Designing a minibinder against the Death on curing protein

The target, from Desulfosporosinus: MSRFQKKRFNNLLPREILDFHDKLIARHGGAKGHYTDSLGKAESIVAQFHYASSRYKAVEALAAYLMYLIIKGHIFPDGNKRTGLLSGMVFLNINGFHLHANEKELELFAINVADSDSQLKDMIISRMKKWIGARLKRA

The starting binder, 84 residues long: KKKKLKVKEGVPFEDLTPEERRERRKEYIEIMANYLVYSRLDKPAYIKKKTKGMSKEEKKAFKKQYKKDRKEAKKAYKKLLKRQ

The two are predicted to dock like this:
Amino acid sequence: MSRFQKKRFNNLLPREILDFHDKLIARHGGAKGHYTDSLGKAESIVAQFHYASSRYKAVEALAAYLMYLIIKGHIFPDGNKRTGLLSGMVFLNINGFHLHANEKELELFAINVADSDSQLKDMIISRMKKWIGARLKRA
Amino acid sequence: KKKKLKVKEGVPFEDLTPEERRERRKEYIEIMANYLVYSRLDKPAYIKKKTKGMSKEEKKAFKKQYKKDRKEAKKAYKKLLKRQ
């Protein structure tokens, strides 16, 4: 990377976020469900994420931002925490990294984000970045 | 048959063709989705939903199969983490 300009990160498409949700719900056995505007919400989140990717250079910061937007964004009636986690884990993986966290760590992380105060967004994302970075390994 | 076994292990993601990237991405998504479902944020609720209306023996069989499926999902995820 130091010999070249930093390459753009590989990104997710809005439809991929919906597909992740559907894949998780099918396995979980919950009722399938999108809101009428679930696709529009996913498109808005991807647009925000794409804009942010020009400002952040750390992959864990981008993953934190993506997970935050999905978990807090109420894209779906159910499965927002898991969809946020899967989306972030896939984003890390397609960019050459793995998130090393057990199910208890993932559970507490996602619950803490979902329950967080929306007024503290930047502080929560900063904490998420540190949490991810401590558990990040090259794939 | 999964690509990881033979052909593309060790090749950086940016060096793959577009088709190879799509295939590897599909594989990773399946492994990670299974990991999240079985290593689960709300495992008691999942078991409750899946076993609603089952007899005691059917619930026992489901839980046994769930434990096996969870072990396999975790094994696949750990193997994925060891690639590269």
């Amino acid at each position: 990377m130091s010999r070249f300009q930093k390459k753009r990160f590989n990104n997710l498409l809005p439809r991929e976020i919906l597909d992740f949700h559907d894949k998780l719900i099918a396995r979980h056995g919950g009722a399938k469900g999108h809101y009428t505007d679930s696709l529009g919400k996913a498109e808005s989140i991807v647009a925000q994420f794409h804009y942010a990717s020009s400002r952040y250079k750390a992959v864990e910061a981008l993953a934190a931002y993506l997970m935050y937007l999905i978990i807090k964004g109420h894209i779906f009636p159910d499965g927002n925490k898991r969809t946020g986690l899967l989306s972030g884990m896939v984003f890390l993986n397609i960019n050459g990294f793995h998130l090393h966290a057990n199910e208890k760590e993932l559970e507490l992380f996602a619950i803490n984000v979902a329950d967080s105060d929306s007024q503290l967004k930047d502080m929560i994302i900063s904490r998420m970045k540190k949490w991810i970075g401590a558990r990040l390994k090259r794939a | 048959k999964k690509k990881k076994l033979k052909v593309k292990e060790g090749v950086p993601f940016e060096d793959l063709t577009p088709e190879e990237r799509r295939e590897r991405r599909k594989e990773y998504i399946e492994i990670m989705a299974n990991y999240l479902v079985y290593s689960r944020l709300d495992k008691p609720a999942y078991i409750k939903k899946k076993t609603k209306g089952m007899s005691k023996e059917e619930k026992k069989a489901f839980k046994k199969q769930y434990k096996k499926d969870r072990k396999e999902a975790k094994k696949a995820y750990k193997k994925l983490l060891k690639r590269q």

The binder's first helix lies across a nonpolar target patch including Leu85, Leu86, Met89 and Val90. Around it sit the target's Arg27, His28, Arg82, Asn93, His98 and Glu103. All structures and binding effects here are computed estimates, untested by experiment.

Our first mutant combines Phe13Tyr and Leu41Pro. Both are binder loop positions: Phe13 touches the target's Ile94, and Leu41 its Lys81, Arg82 and Glu107. How does the pair alter the interaction? It is predicted to enhance it, and this mutant becomes the current lead. Tyr13 stays on Ile94, while Pro41 rests on the target's Glu103 and Glu107. Proline may stiffen the loop, but we cannot credit either change alone.

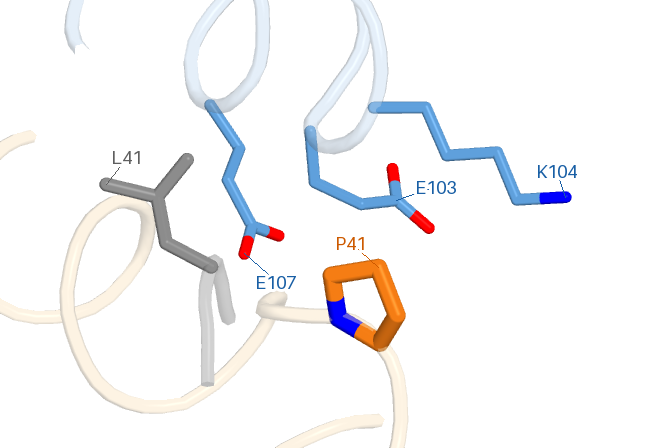
Leu41Pro near the target's Glu103, Lys104 and Glu107, with the old side chain gray, the new one orange and target residues blue. Dashes in these pictures mark polar contacts in a single prediction; the description keeps to bonds found in a majority of the models.

Leu81, in the binder's third helix, lies against the target's His100. Following Leu81Lys, how does binding compare with the current lead? It is predicted to be comparable, so leucine stays. Lysine also reaches His100, perhaps because its hydrocarbon stem can stand in for leucine.

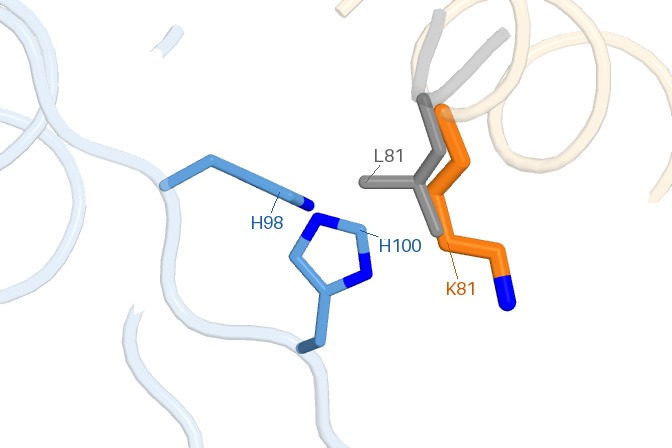
Leu81Lys beside the target's His98 and His100.

In the binder's first helix, Leu36 nestles among the target's Leu24, Leu85 and Leu86. If the current lead acquires Leu36Phe, which way does binding move? Downward, the prediction says. The ring keeps those partners and adds Met89, but the binder's Tyr35 loses the target's Leu106. The extra bulk probably disturbs the neighboring fit.

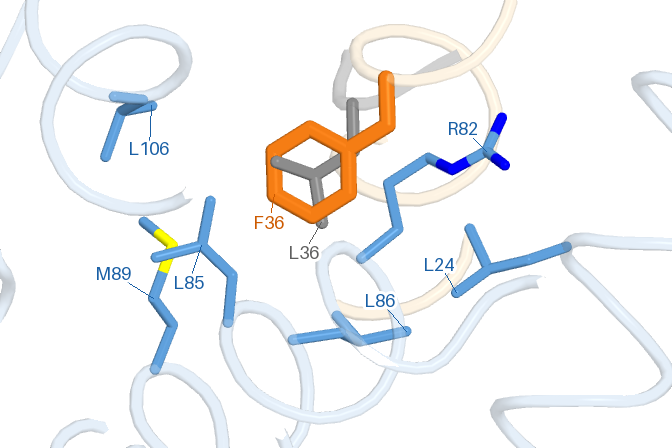
Leu36Phe among the target's Leu24, Leu85, Leu86 and Met89.

Now pair Leu36Ala, at that same position, with Arg40Ile. The binder's loop residue Arg40 forms a salt bridge with the target's Glu107 while sitting near its like-charged Arg82. Does this mutant compromise binding? Yes, severely in the prediction, and no reliable bound arrangement emerges. Lost nonpolar filling, a lost salt bridge or both could be responsible.

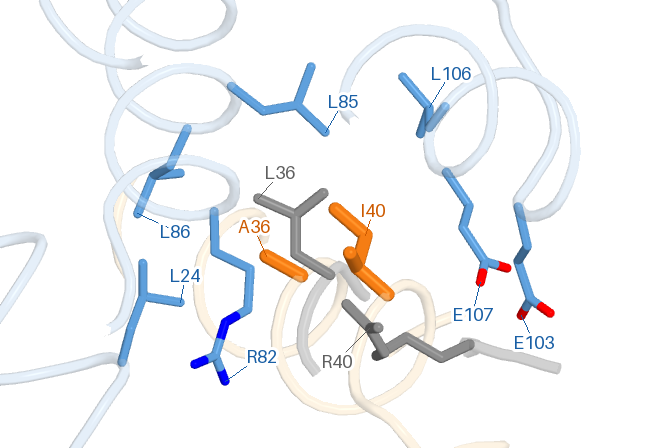
Leu36Ala and Arg40Ile, with the target's Leu85, Leu86, Arg82 and Glu107.

Met32, in the binder's first helix, touches the target's Met89. Is Met32Leu bad news? Neither good nor bad for predicted binding, and we keep methionine. Leucine contacts the target's Leu86 and Val90 as well, but the binder's Tyr28 trades Met89 and Val90 for Ile94. Packing seems to be redistributed with no net benefit.

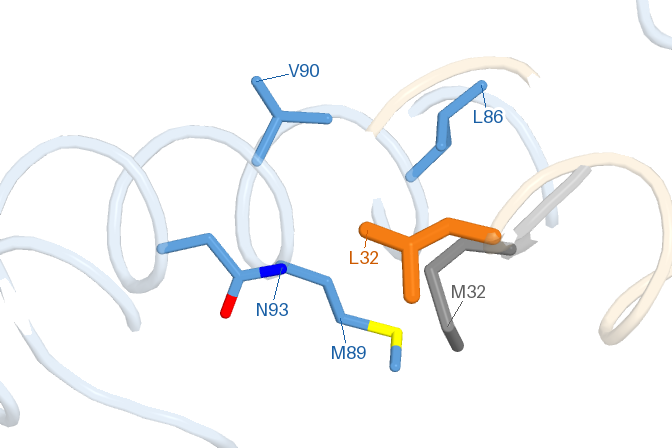
Met32Leu near the target's Leu86, Met89, Val90 and Asn93.

Return to the binder's Pro41, resting on the target's Glu103 and Glu107. What does Pro41Lys do to the interaction? It leaves it essentially unaltered in the model, so proline remains. Despite the nearby acids, lysine finds no lasting partner. Proline's own contacts therefore seem dispensable.

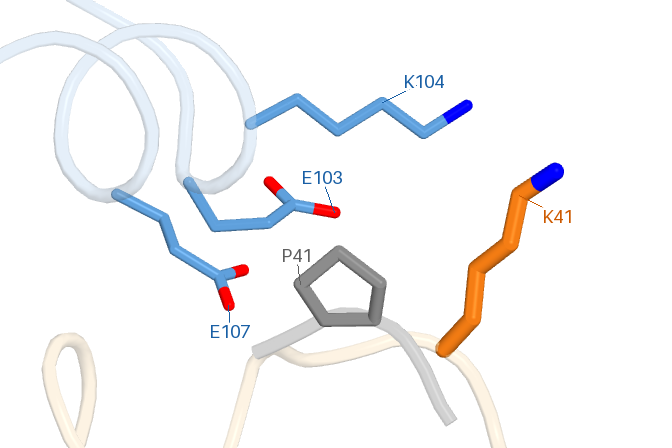
Pro41Lys near the target's Glu103, Lys104 and Glu107.

Ser39, at the end of the binder's first helix, only grazes the target's Glu103. How does Ser39Val compare with the current lead? It is expected to bind about equally and is set aside. Valine meets the target's Glu103, Leu106 and Glu107, and its backbone hydrogen-bonds to Arg82. Meanwhile, Glu103 swaps its salt bridge from the binder's Lys74 to Lys43, so gains and losses may cancel.

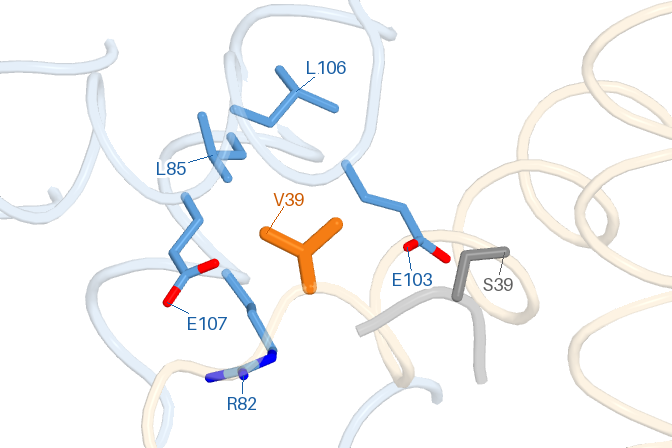
Ser39Val with the target's Arg82, Glu103, Leu106 and Glu107.

Suppose the binder's Met32, still against the target's Met89, undergoes Met32Asn. Where does binding go? Sharply upward in the prediction, making this the current lead. Asparagine retains the Met89 contact and hydrogen-bonds to the target's Asn93. A compact amide plausibly suits this border between nonpolar and polar surface, offering a bond that neither methionine nor leucine makes.

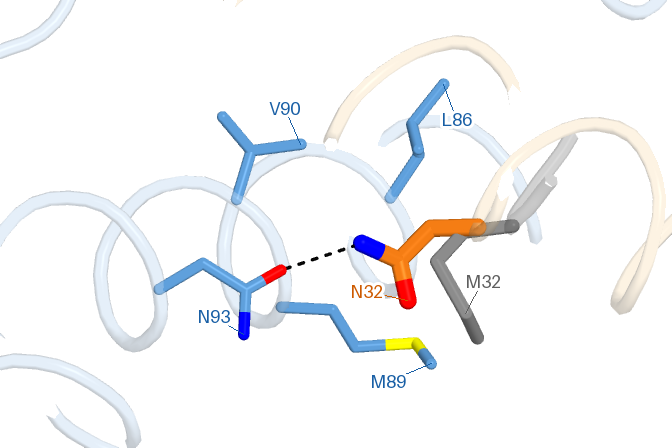
Met32Asn near the target's Met89 and Asn93.

Asp69, in the binder's third helix, has no consistent contact with the target. Does Asp69Leu compromise binding? No, it is a predicted improvement, and it joins the current lead. Leucine makes no consistent contact either. Elsewhere, the binder's Ala33 and Tyr38 meet the target's Arg27 and its Lys50 bonds to the backbone of His28, while contacts with the target's Lys23 fade. Leucine favors helices and may steady the binder, but its contacts offer no direct explanation.

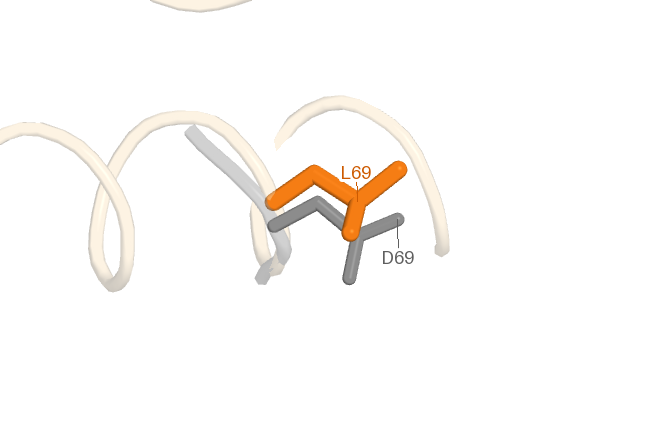
Asp69Leu, with no target residue close enough to be drawn.

In the binder's second helix, Tyr46 leans on the target's His28 and hydrogen-bonds to its backbone. Is Tyr46Asn bad news? Neither good nor bad, by the prediction, and tyrosine stays. The shorter asparagine loses touch with the target, while the binder's Arg40 gains a salt bridge to the target's Glu107. Either the tyrosine contributes little or such shifts compensate.

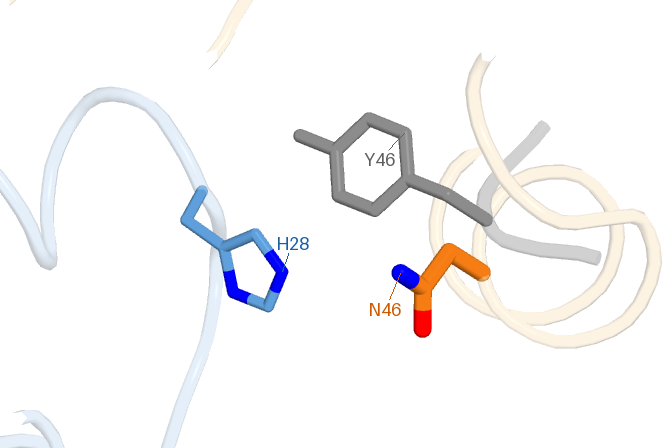
Tyr46Asn near the target's His28.

One turn along, the binder's Lys50 also hydrogen-bonds to the backbone of the target's His28. How does Lys50Arg alter the interaction? The computed interaction is about the same, so we retain lysine. Arginine bonds to the backbones of the target's Arg27 and His28 and touches Gly29, but the binder's Pro41 and Glu14 lose contacts. A richer local network need not improve the whole.

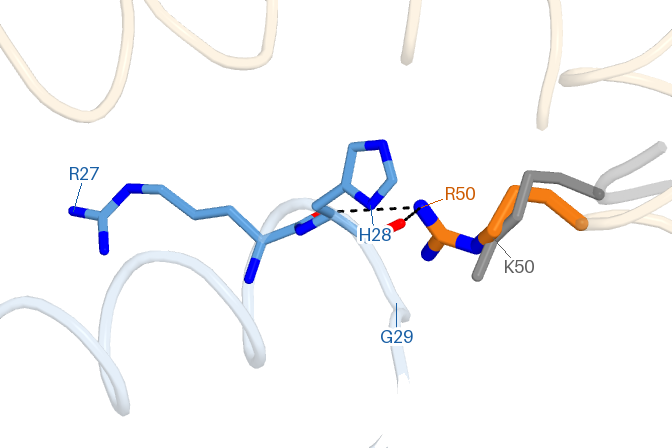
Lys50Arg beside the target's Arg27, His28 and Gly29.

Take Tyr38Leu together with Arg40Lys. The binder's Tyr38, in the first helix, lies on the target's Arg27, and Arg40 now just sits near the target's Arg82. How does this mutant compare? It is predicted to bind worse than the current lead. Leu38 loses Arg27, while Lys40 hydrogen-bonds to the target's His28 but still faces Arg82's positive charge. Losing an aromatic ring against arginine could matter, though the two changes are not separated.

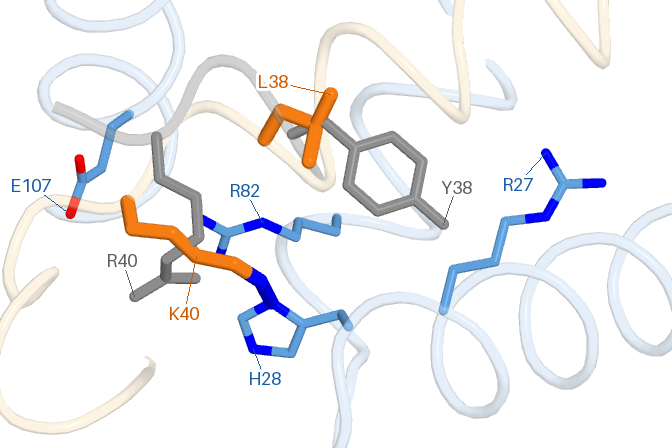
Tyr38Leu and Arg40Lys, with the target's Arg27, His28 and Arg82.

Arg25Leu and Ala33Gly both fall in the binder's first helix. Arg25 forms a salt bridge with the target's Glu16, bonds to the backbone of Asn11 and touches Ile94; Ala33 contacts the target's Arg27 and Leu86. Which way does the pair move binding? Downward, according to the model. Leu25 lies on the target's Val90 and Ile94, leaving the binder's Arg21 to take over the polar partners, and Gly33 makes only glancing contact. Glycine may also loosen the helix, but either change could carry the cost.

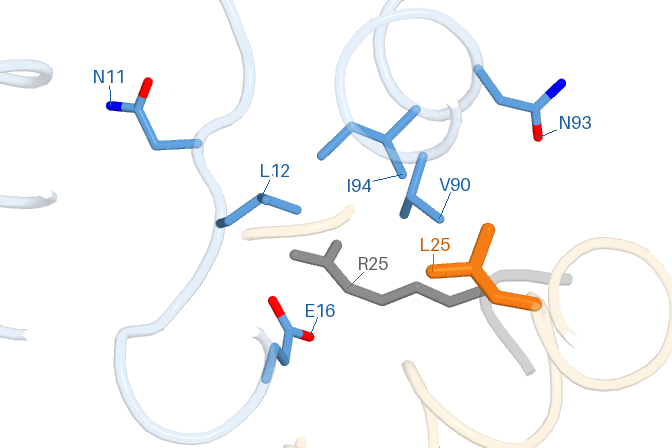
Arg25Leu near the target's Asn11, Glu16, Val90 and Ile94.

Leu80, in the binder's third helix, rests on the target's His98 and bonds to it through the backbone. Does Leu80Phe compromise binding? No, it matches the current lead in the prediction and is not adopted. Phenylalanine loses that bond but covers His98 and reaches the target's Asn93, suggesting there is room for a larger nonpolar group.

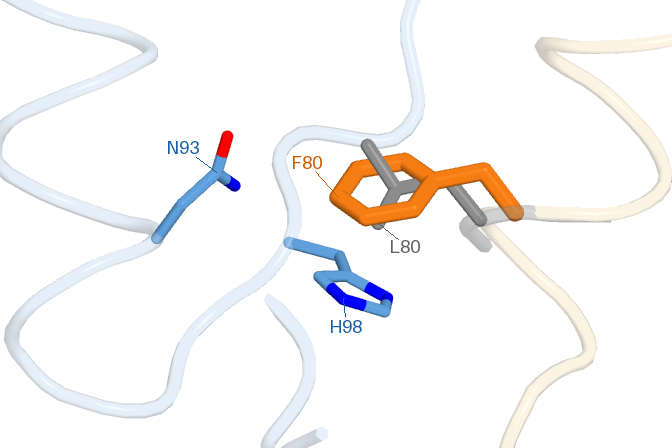
Leu80Phe beside the target's Asn93 and His98.

Is Leu80Asp, replacing that same leucine on the target's His98, bad news? Yes, predicted binding falls. Aspartate hydrogen-bonds to the histidine but no longer packs against it. The binder's Arg83 loses its backbone bond to His98, as it does with phenylalanine, so the missing nonpolar cover is the likelier cause.

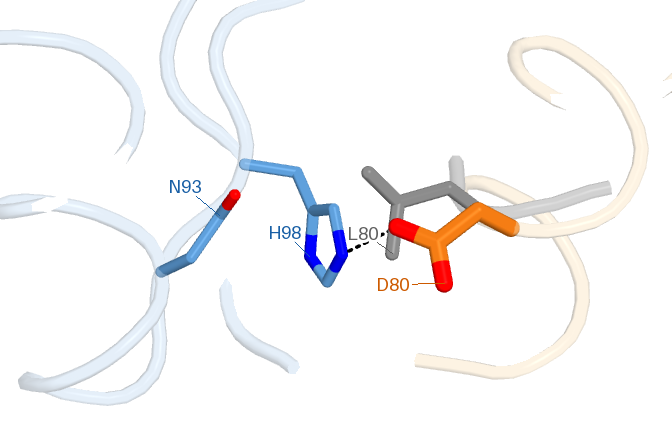
Leu80Asp beside the target's Asn93 and His98.

The binder's Asn32 touches the target's Met89 and hydrogen-bonds to Asn93. How does Asn32Trp alter the interaction? It is predicted to diminish it. Tryptophan preserves both contacts and adds the target's Leu86, but the binder's Ile29 loses the target's Val90 and its Ala33 loses Leu86. The hydrogen bond alone is apparently insufficient; small size seems to matter too.

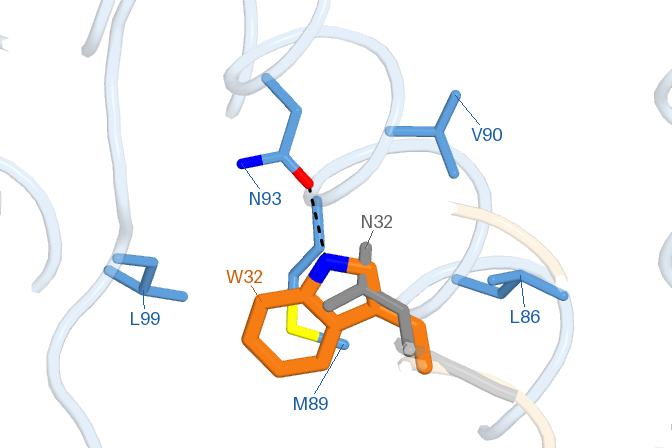
Asn32Trp among the target's Leu86, Met89, Val90 and Asn93.

The best design overall carries Phe13Tyr, Met32Asn, Leu41Pro and Asp69Leu. It is predicted to bind far better than the starting binder, with a confidently modeled interface.

Its sequence: KKKKLKVKEGVPYEDLTPEERRERRKEYIEINANYLVYSRPDKPAYIKKKTKGMSKEEKKAFKKQYKKLRKEAKKAYKKLLKRQ

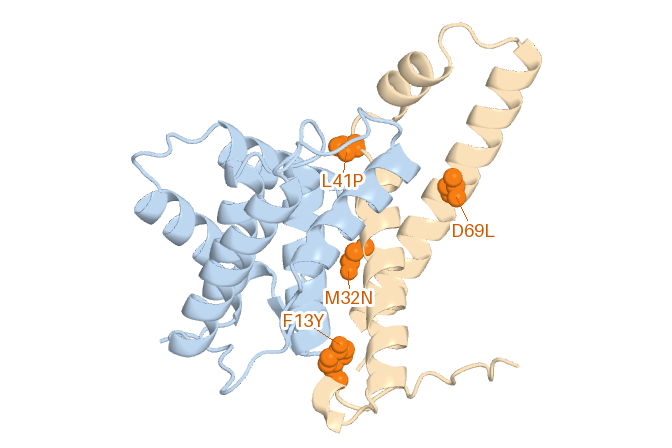
The final complex, with the target pale blue, the binder pale orange and the side chains that differ from the start as orange spheres.

So what does this target want? The predictions favor a closely fitted first helix, with leucine at binder position 36 against the target's Leu85 and Leu86, and a small polar asparagine at 32 reaching the target's Asn93. They favor a nonpolar side chain at binder position 80 over the target's His98, and leucine over aspartate at 69, away from the interface. The binder's Arg25, Ala33, Tyr38 and Arg40 are worth keeping, as is Tyr13 with Pro41, though the evidence for these comes from paired changes.

Binder positions 39, 41, 46, 50 and 81 tolerate the alternatives tried, and extra contacts there bring no predicted gain. The predictions argue against bulky rings at 32 and 36, aspartate at 80, and stripping away the leucine at 36 and the charge at 40 together.